Substitutions in a minibinder against SecB

The target is the preprotein translocase subunit SecB from a Clostridiales bacterium, possibly a single domain of it. The binding site consists of an exposed strand and a neighbouring helix.

Target sequence: MFDFEKYFSLNQDLLLKQIDYKSIEVHDSPETAKLVCKDELEILKIDEEKIDLIFTRKLNFEPKCLYELTISFGFSLVFNQNNKLEVDWNKIDFVKELKDDQNVVLGNIISRVSLLISEITSCNGFIPIITPPSFMS

Starting binder, 76 residues: DDRYEVIYVDNYRVELIKEGDEIVVRLYEIEGDEEKLVLEAKFRKNGAKFNIDGETEKFFEYLPIIQEALQEFLSQ

Co-folded model of the target and the binder:
Amino acid sequence: MFDFEKYFSLNQDLLLKQIDYKSIEVHDSPETAKLVCKDELEILKIDEEKIDLIFTRKLNFEPKCLYELTISFGFSLVFNQNNKLEVDWNKIDFVKELKDDQNVVLGNIISRVSLLISEITSCNGFIPIITPPSFMS
Amino acid sequence: DDRYEVIYVDNYRVELIKEGDEIVVRLYEIEGDEEKLVLEAKFRKNGAKFNIDGETEKFFEYLPIIQEALQEFLSQ
């Protein structure tokens, strides 16, 4: 596993980027529907000081009904300059490494997203949804 | 039926633009002579999309302001 604590400052501010809610009108409501939760992690920018990333969680139902919800948060990994030159950064797959060891960085982000989802879904007249605390592929 | 309104609430300027079935709301925070766009919302019949770049707590602080301005806009 990549040692994120050695090479980055982990005290990151989370910035809400997008909330996209869409209600789904159906003529006949299905008897059952399965909640589908999918996550995306994307690098927006890498420069000398930091890596900017965006985490997106998407919810929908199968069969299509009720609503769809997309939430995106931005965050940054700030290089520890004292240790930066020890690594050949071109050989690091950051998205894969972050997913492989979620407790260091992604866990806090996902928990914050799950909380926001529960707040939003409780406000629209549906039962609040508490989504998983781990990355969903 | 396109429509454009500007409503001031406290230290915010709320820009409301109706284009067809969509209402676009832009929220600007005013500090002295400067304005900063802090939120853009697009409301449709079946949903809403919010673009923001800030703390989650600020989003919830902005919602009542948008709701008040939107209610006034729609009552006309």

The binder's fifth strand and the following loop run along target residues L16 to S23, while the binder's helix reaches the target helix around L116. Every structure and binding outcome here is computed, not measured. Each mutant is made from, and compared with, the parent sequence, meaning the best design so far.

Mutant 1. The substitution is I to R at position 52, in the binder's loop. I52 rests against target L16 and K17 and forms a backbone hydrogen bond with K17. How does this mutant compare with the parent sequence? Prediction: it binds far worse. No reliable bound arrangement emerges. Arginine probably fits poorly because it brings a positive charge beside a greasy leucine and a positive lysine.

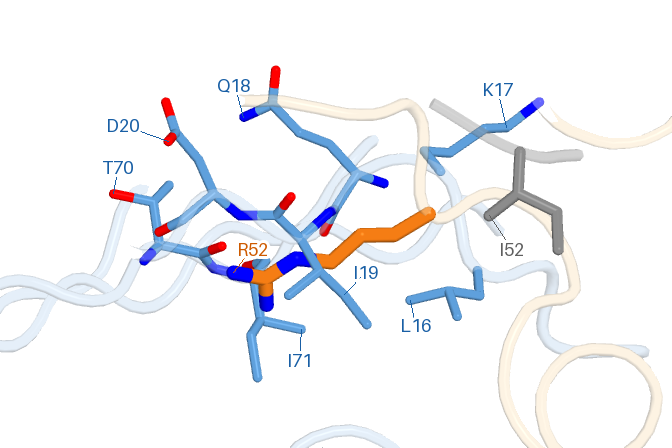
I to R at position 52, overlaid on the parent's pose near target L16 and K17, with the old side chain gray, the new one orange and target residues blue. Only one of the repeated predictions is pictured each time, with dashes for its possible hydrogen bonds; the discussion ignores those that don't recur across predictions.

Mutant 2. Next is K to D at position 49, on the binder's strand, where lysine lies against target Q18 and D20. Is this an improvement? Prediction: no, a large regression. The binder has no dependable placement on the target. Repulsion between the new aspartate and target D20 is a likely cause.

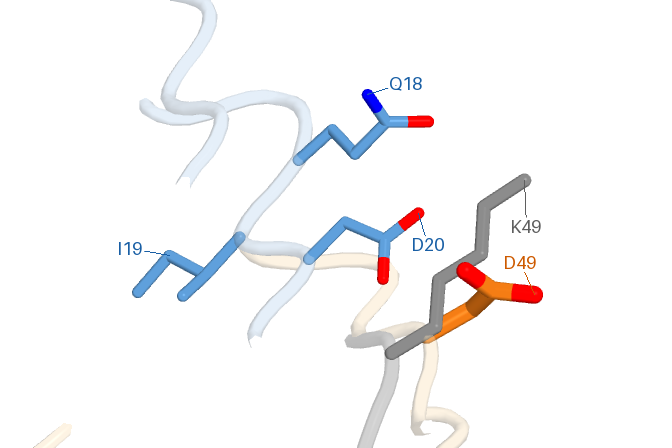
K to D at position 49, overlaid on the parent's pose beside target Q18, I19 and D20.

Mutant 3. In the binder's helix, F59 contacts target L16 and I19. What is the outcome of F to M at position 59? Prediction: severely impaired binding. The complex cannot be modelled with confidence. Methionine is also hydrophobic, so the loss suggests that this patch needs the broad, rigid shape of the ring.

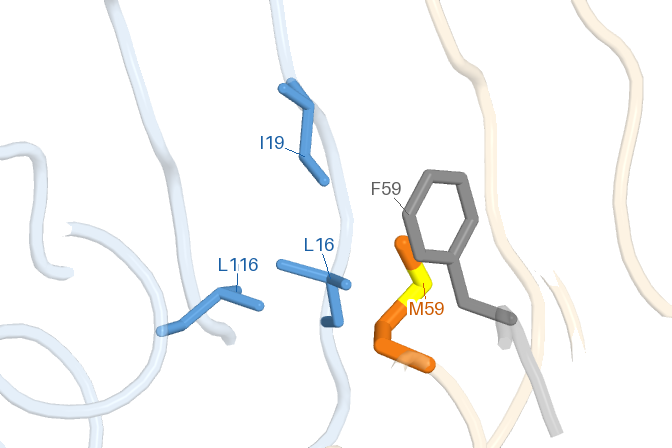
F to M at position 59, with target L16, I19 and L116.

Mutant 4. Binder G47, on the strand, only grazes target Y21 and K22. After G to L at position 47, how does binding compare? Prediction: it is worse than the parent's. Leucine meets K22, and binder N46 adds contacts with target S23 and E25, while binder K49 loses touch with Q18. These gains do not translate into a better design, perhaps because the backbone here benefits from glycine's freedom.

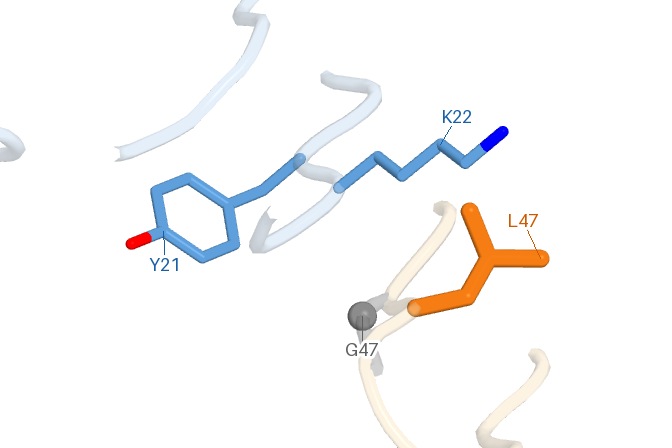
G to L at position 47, with target Y21 and K22.

Mutant 5. Binder F50 pairs its backbone with target I19 and packs against that side chain. Does F to Y at position 50 improve binding? Prediction: no, it is neither better nor worse. Tyrosine keeps both interactions. The ring seems to do the work, and the added hydroxyl is tolerated. The parent keeps F50.

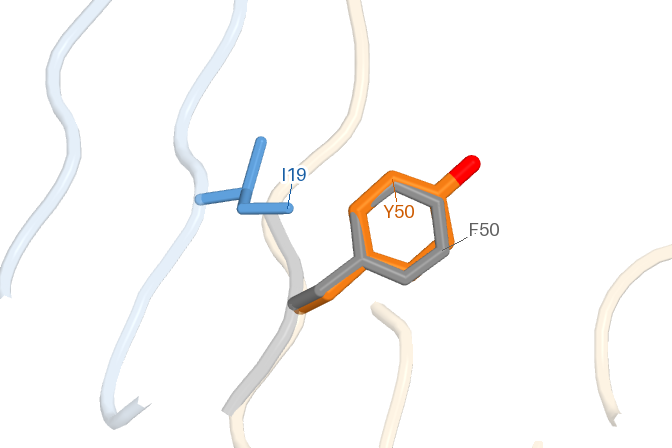
F to Y at position 50, with target I19.

Mutant 6. This is K to L at position 49, replacing the lysine that lies across target Q18 and D20. How would you characterise the result? Prediction: greatly impaired binding. No trustworthy pose is found. Leucine is uncharged, so repulsion cannot explain this loss; more likely a purely hydrophobic group suits these polar neighbours badly.

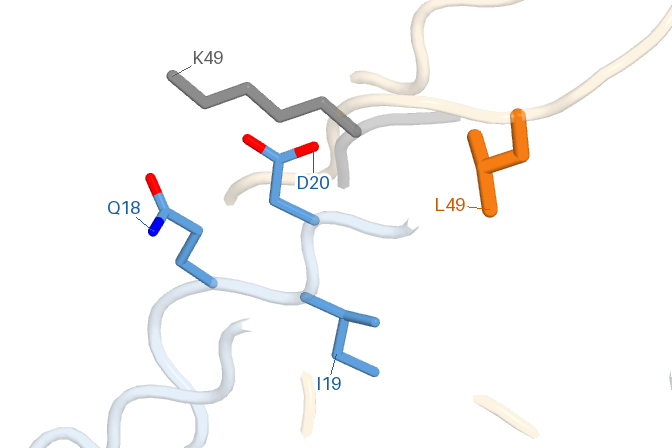
K to L at position 49, overlaid on the parent's pose beside target Q18, I19 and D20.

Mutant 7. Binder I52 touches target L16 and K17. With I to L at position 52, how does the binder compare with its parent? Prediction: it binds better. Leucine retains the packing on L16 and the backbone bond to K17, though it no longer packs against K17. No added contact explains the gain, but the different branching may fit L16 more comfortably. L52 enters the parent sequence.

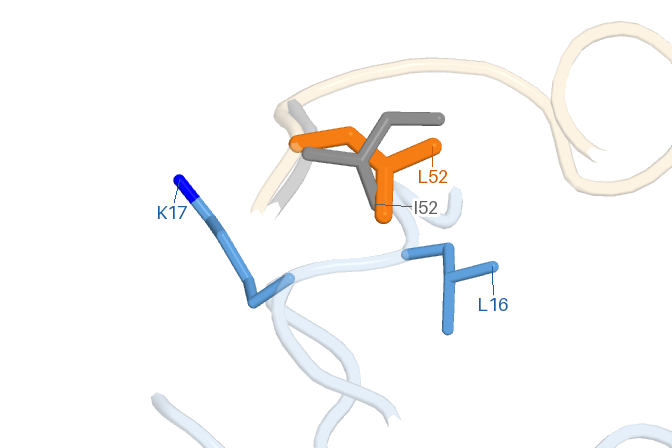
I to L at position 52, with target L16 and K17.

Mutant 8. From the binder's helix, F60 leans on target L116 and E119. Is F to L at position 60 an improvement? Prediction: no, a regression. Leucine makes no lasting contact with the target, apparently lacking the reach to bridge the two helices.

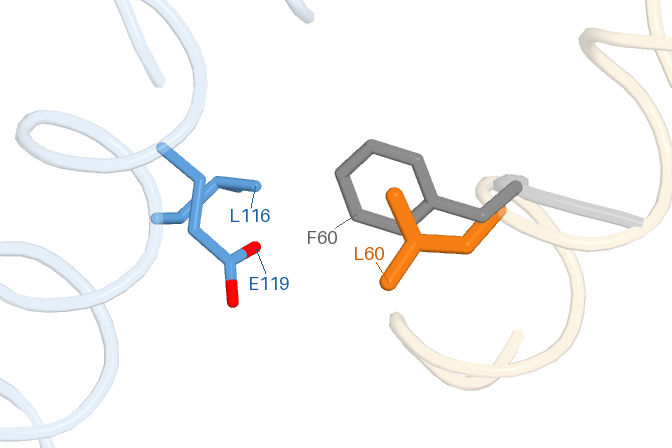
F to L at position 60, with target L116 and E119.

Mutant 9. In the current parent, binder K49 lies against target Q18 and D20 and hydrogen bonds to Q18. What comes of K to T at position 49? Prediction: essentially unchanged binding. Threonine touches both residues and hydrogen bonds to D20. Binder R44 also gains a salt bridge with D20, and binder N51 a hydrogen bond to Q18. A neutral polar residue thus seems sufficient, possibly with help from these neighbours. The parent keeps K49.

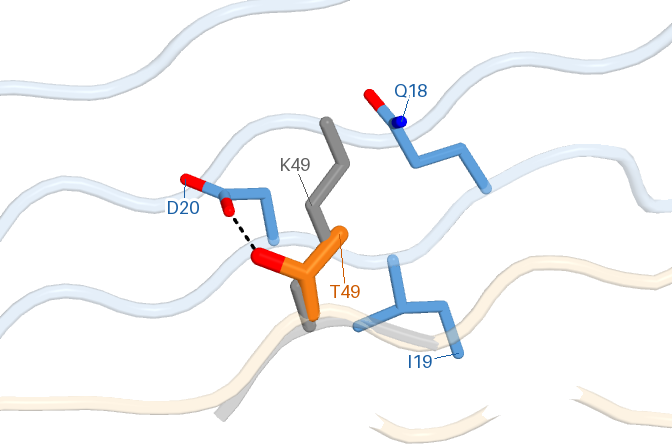
K to T at position 49, with target Q18, I19 and D20.

Mutant 10. Binder D53, in the loop, rests on target K17 and forms a salt bridge with it. Following D to N at position 53, how does binding compare? Prediction: it is far worse. Asparagine still touches K17 and hydrogen bonds to it, but the binder shifts on the target. The two side chains are similar in size, which points to the negative charge as an anchor.

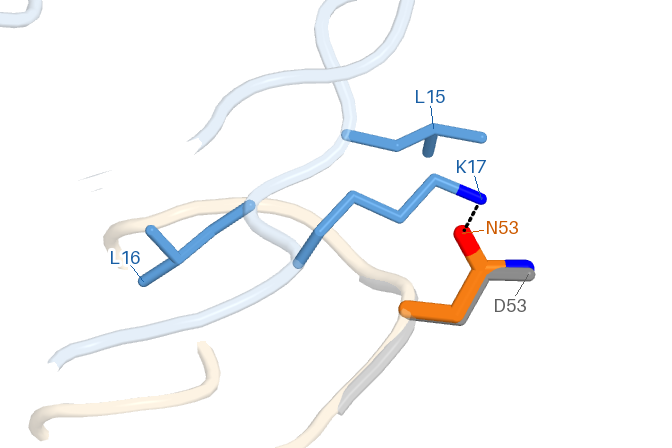
D to N at position 53, with target L15, L16 and K17.

Mutant 11. The substitution is K to E at position 49, where lysine hydrogen bonds to target Q18 and contacts D20. Does it improve on the parent? Prediction: no, a large regression. The model settles on no convincing complex. As with aspartate, an acid facing D20 is probably repelled, and the extra length offers no escape.

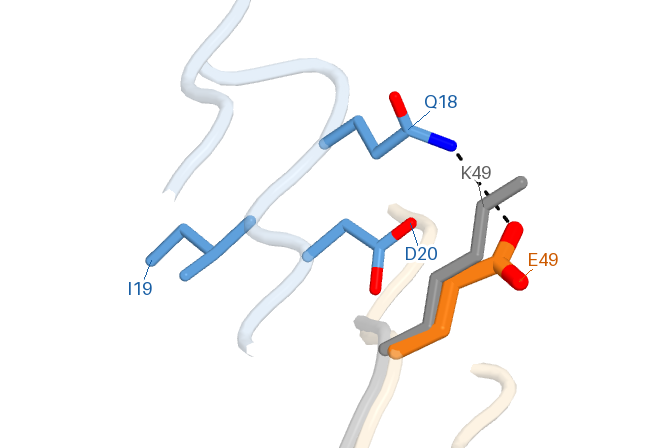
K to E at position 49, with target Q18, I19 and D20.

Mutant 12. At the start of the binder's helix, T56 touches target L116. How would you characterise T to V at position 56? Prediction: improved binding. Valine contacts target L16, F73 and R112 instead. Exchanging a hydroxyl for a methyl keeps the shape and probably suits this largely hydrophobic recess between strand and helix. V56 joins L52 in the parent sequence.

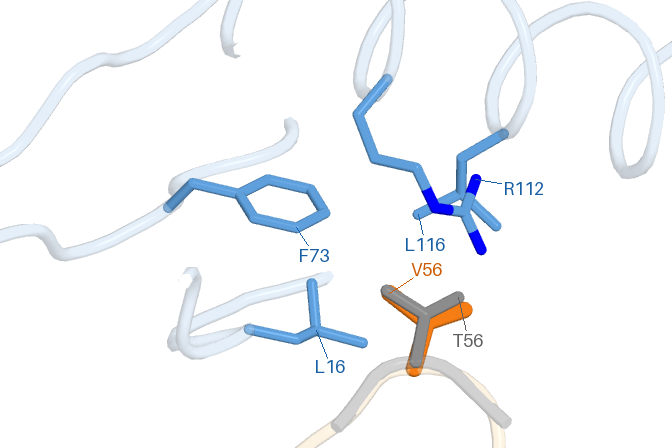
T to V at position 56, with target L16, F73, R112 and L116.

Mutant 13. F to L at position 60 is now tested alongside V56, in a parent whose F60 rests on target L116. How does the mutant compare? Prediction: it binds worse. Leucine again fails to keep steady contact, and the salt bridge from binder E57 to target R112 disappears. The larger ring seems to help seat the helix in both backgrounds.

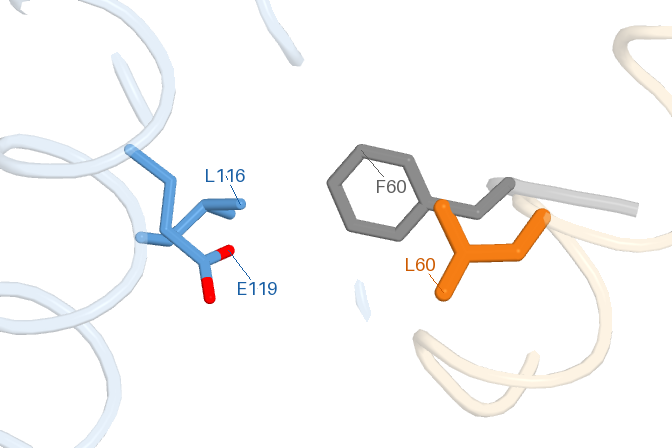
F to L at position 60 in the V56 parent, with target L116 and E119.

Mutant 14. Binder A48 pairs its backbone with target Y21. Is A to S at position 48 an improvement? Prediction: no, a large regression. No credible binding pose remains. A backbone contact alone does not explain such sensitivity, though the hydroxyl may be costly to bury or may disturb the strand pairing.

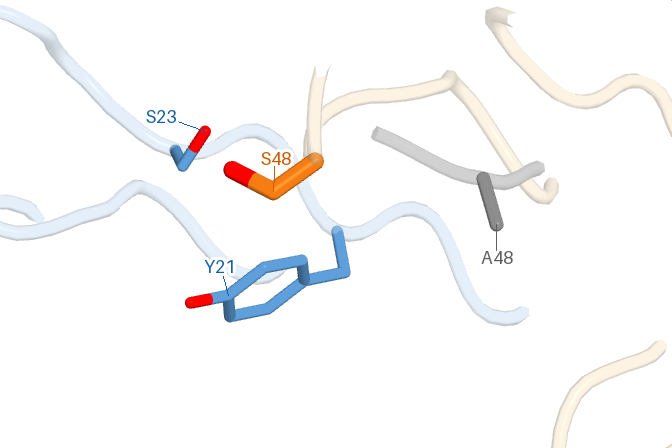
A to S at position 48, overlaid on the parent's pose near target Y21 and S23.

Mutant 15. In the binder's loop, G54 makes a backbone hydrogen bond with target L16. What is the outcome of G to A at position 54? Prediction: improved binding. The bond persists and binder V56 gains contact with target L116, although binder E55 now sits near the like-charged target D13. Alanine may stiffen the loop in a shape suited to binding. A54 is carried into the parent sequence.

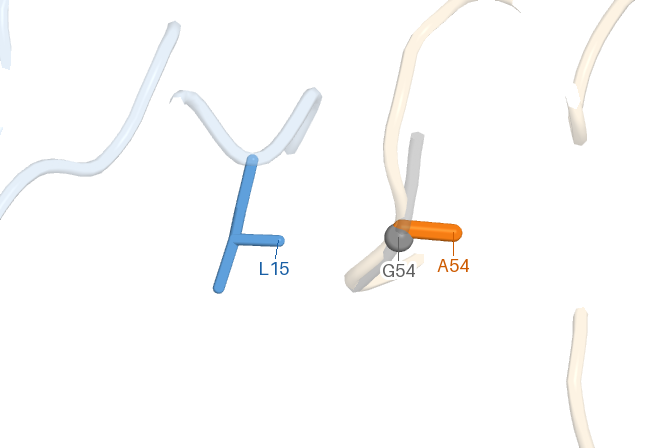
G to A at position 54, with target L15.

Mutant 16. Binder E55, also in the loop, lies close to the negative charge of target D13. After E to M at position 55, how does binding compare? Prediction: it is about the same. Methionine removes the like-charge pairing but only brushes target L14 and L15, and binder V56 loses its contact with L116. The effects may cancel, or both may be minor. The parent keeps E55.

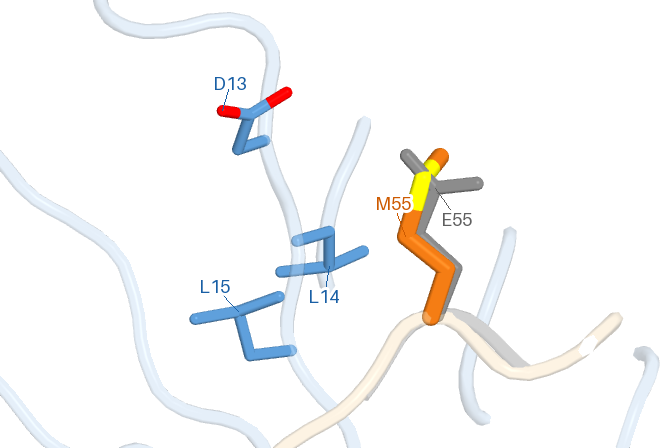
E to M at position 55, with target D13, L14 and L15.

The best design is mutant 15, which combines I to L at position 52, G to A at position 54 and T to V at position 56. It is predicted to bind far better than the starting binder, with a confidently modelled interface.

Final sequence: DDRYEVIYVDNYRVELIKEGDEIVVRLYEIEGDEEKLVLEAKFRKNGAKFNLDAEVEKFFEYLPIIQEALQEFLSQ

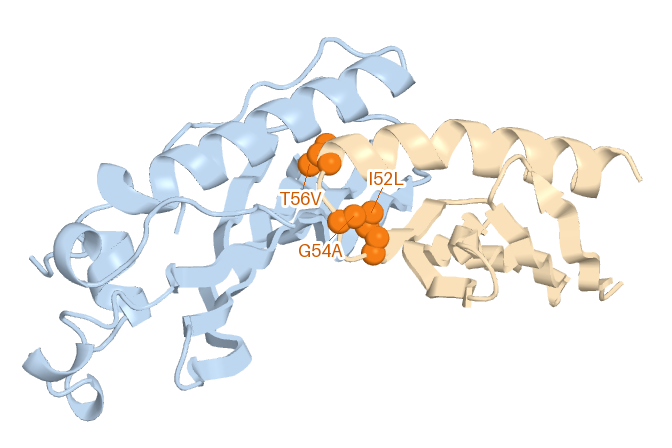
The whole final complex, with the target pale blue, the binder pale orange and the side chains that differ from the start as orange spheres.

For this target, the predictions favor a binder that pairs its backbone with the exposed strand, through binder positions 46, 48, 50, 52 and 54. Along that stretch they favor glycine over leucine at 47, alanine over serine at 48, and alanine over glycine at 54. Position 49, facing target Q18 and D20, accepts lysine or threonine, while position 53 needs its negative charge opposite target K17.

They also favor closely fitted hydrophobic side chains: phenylalanine or tyrosine at 50 against target I19, leucine at 52 against L16, valine at 56 between L16, F73, R112 and L116, and phenylalanine at both 59 and 60. Position 55 accepts glutamate or methionine. The choices to avoid are an acid or leucine at 49, arginine at 52, neutralising 53, and trading the rings at 59 and 60 for smaller aliphatic side chains.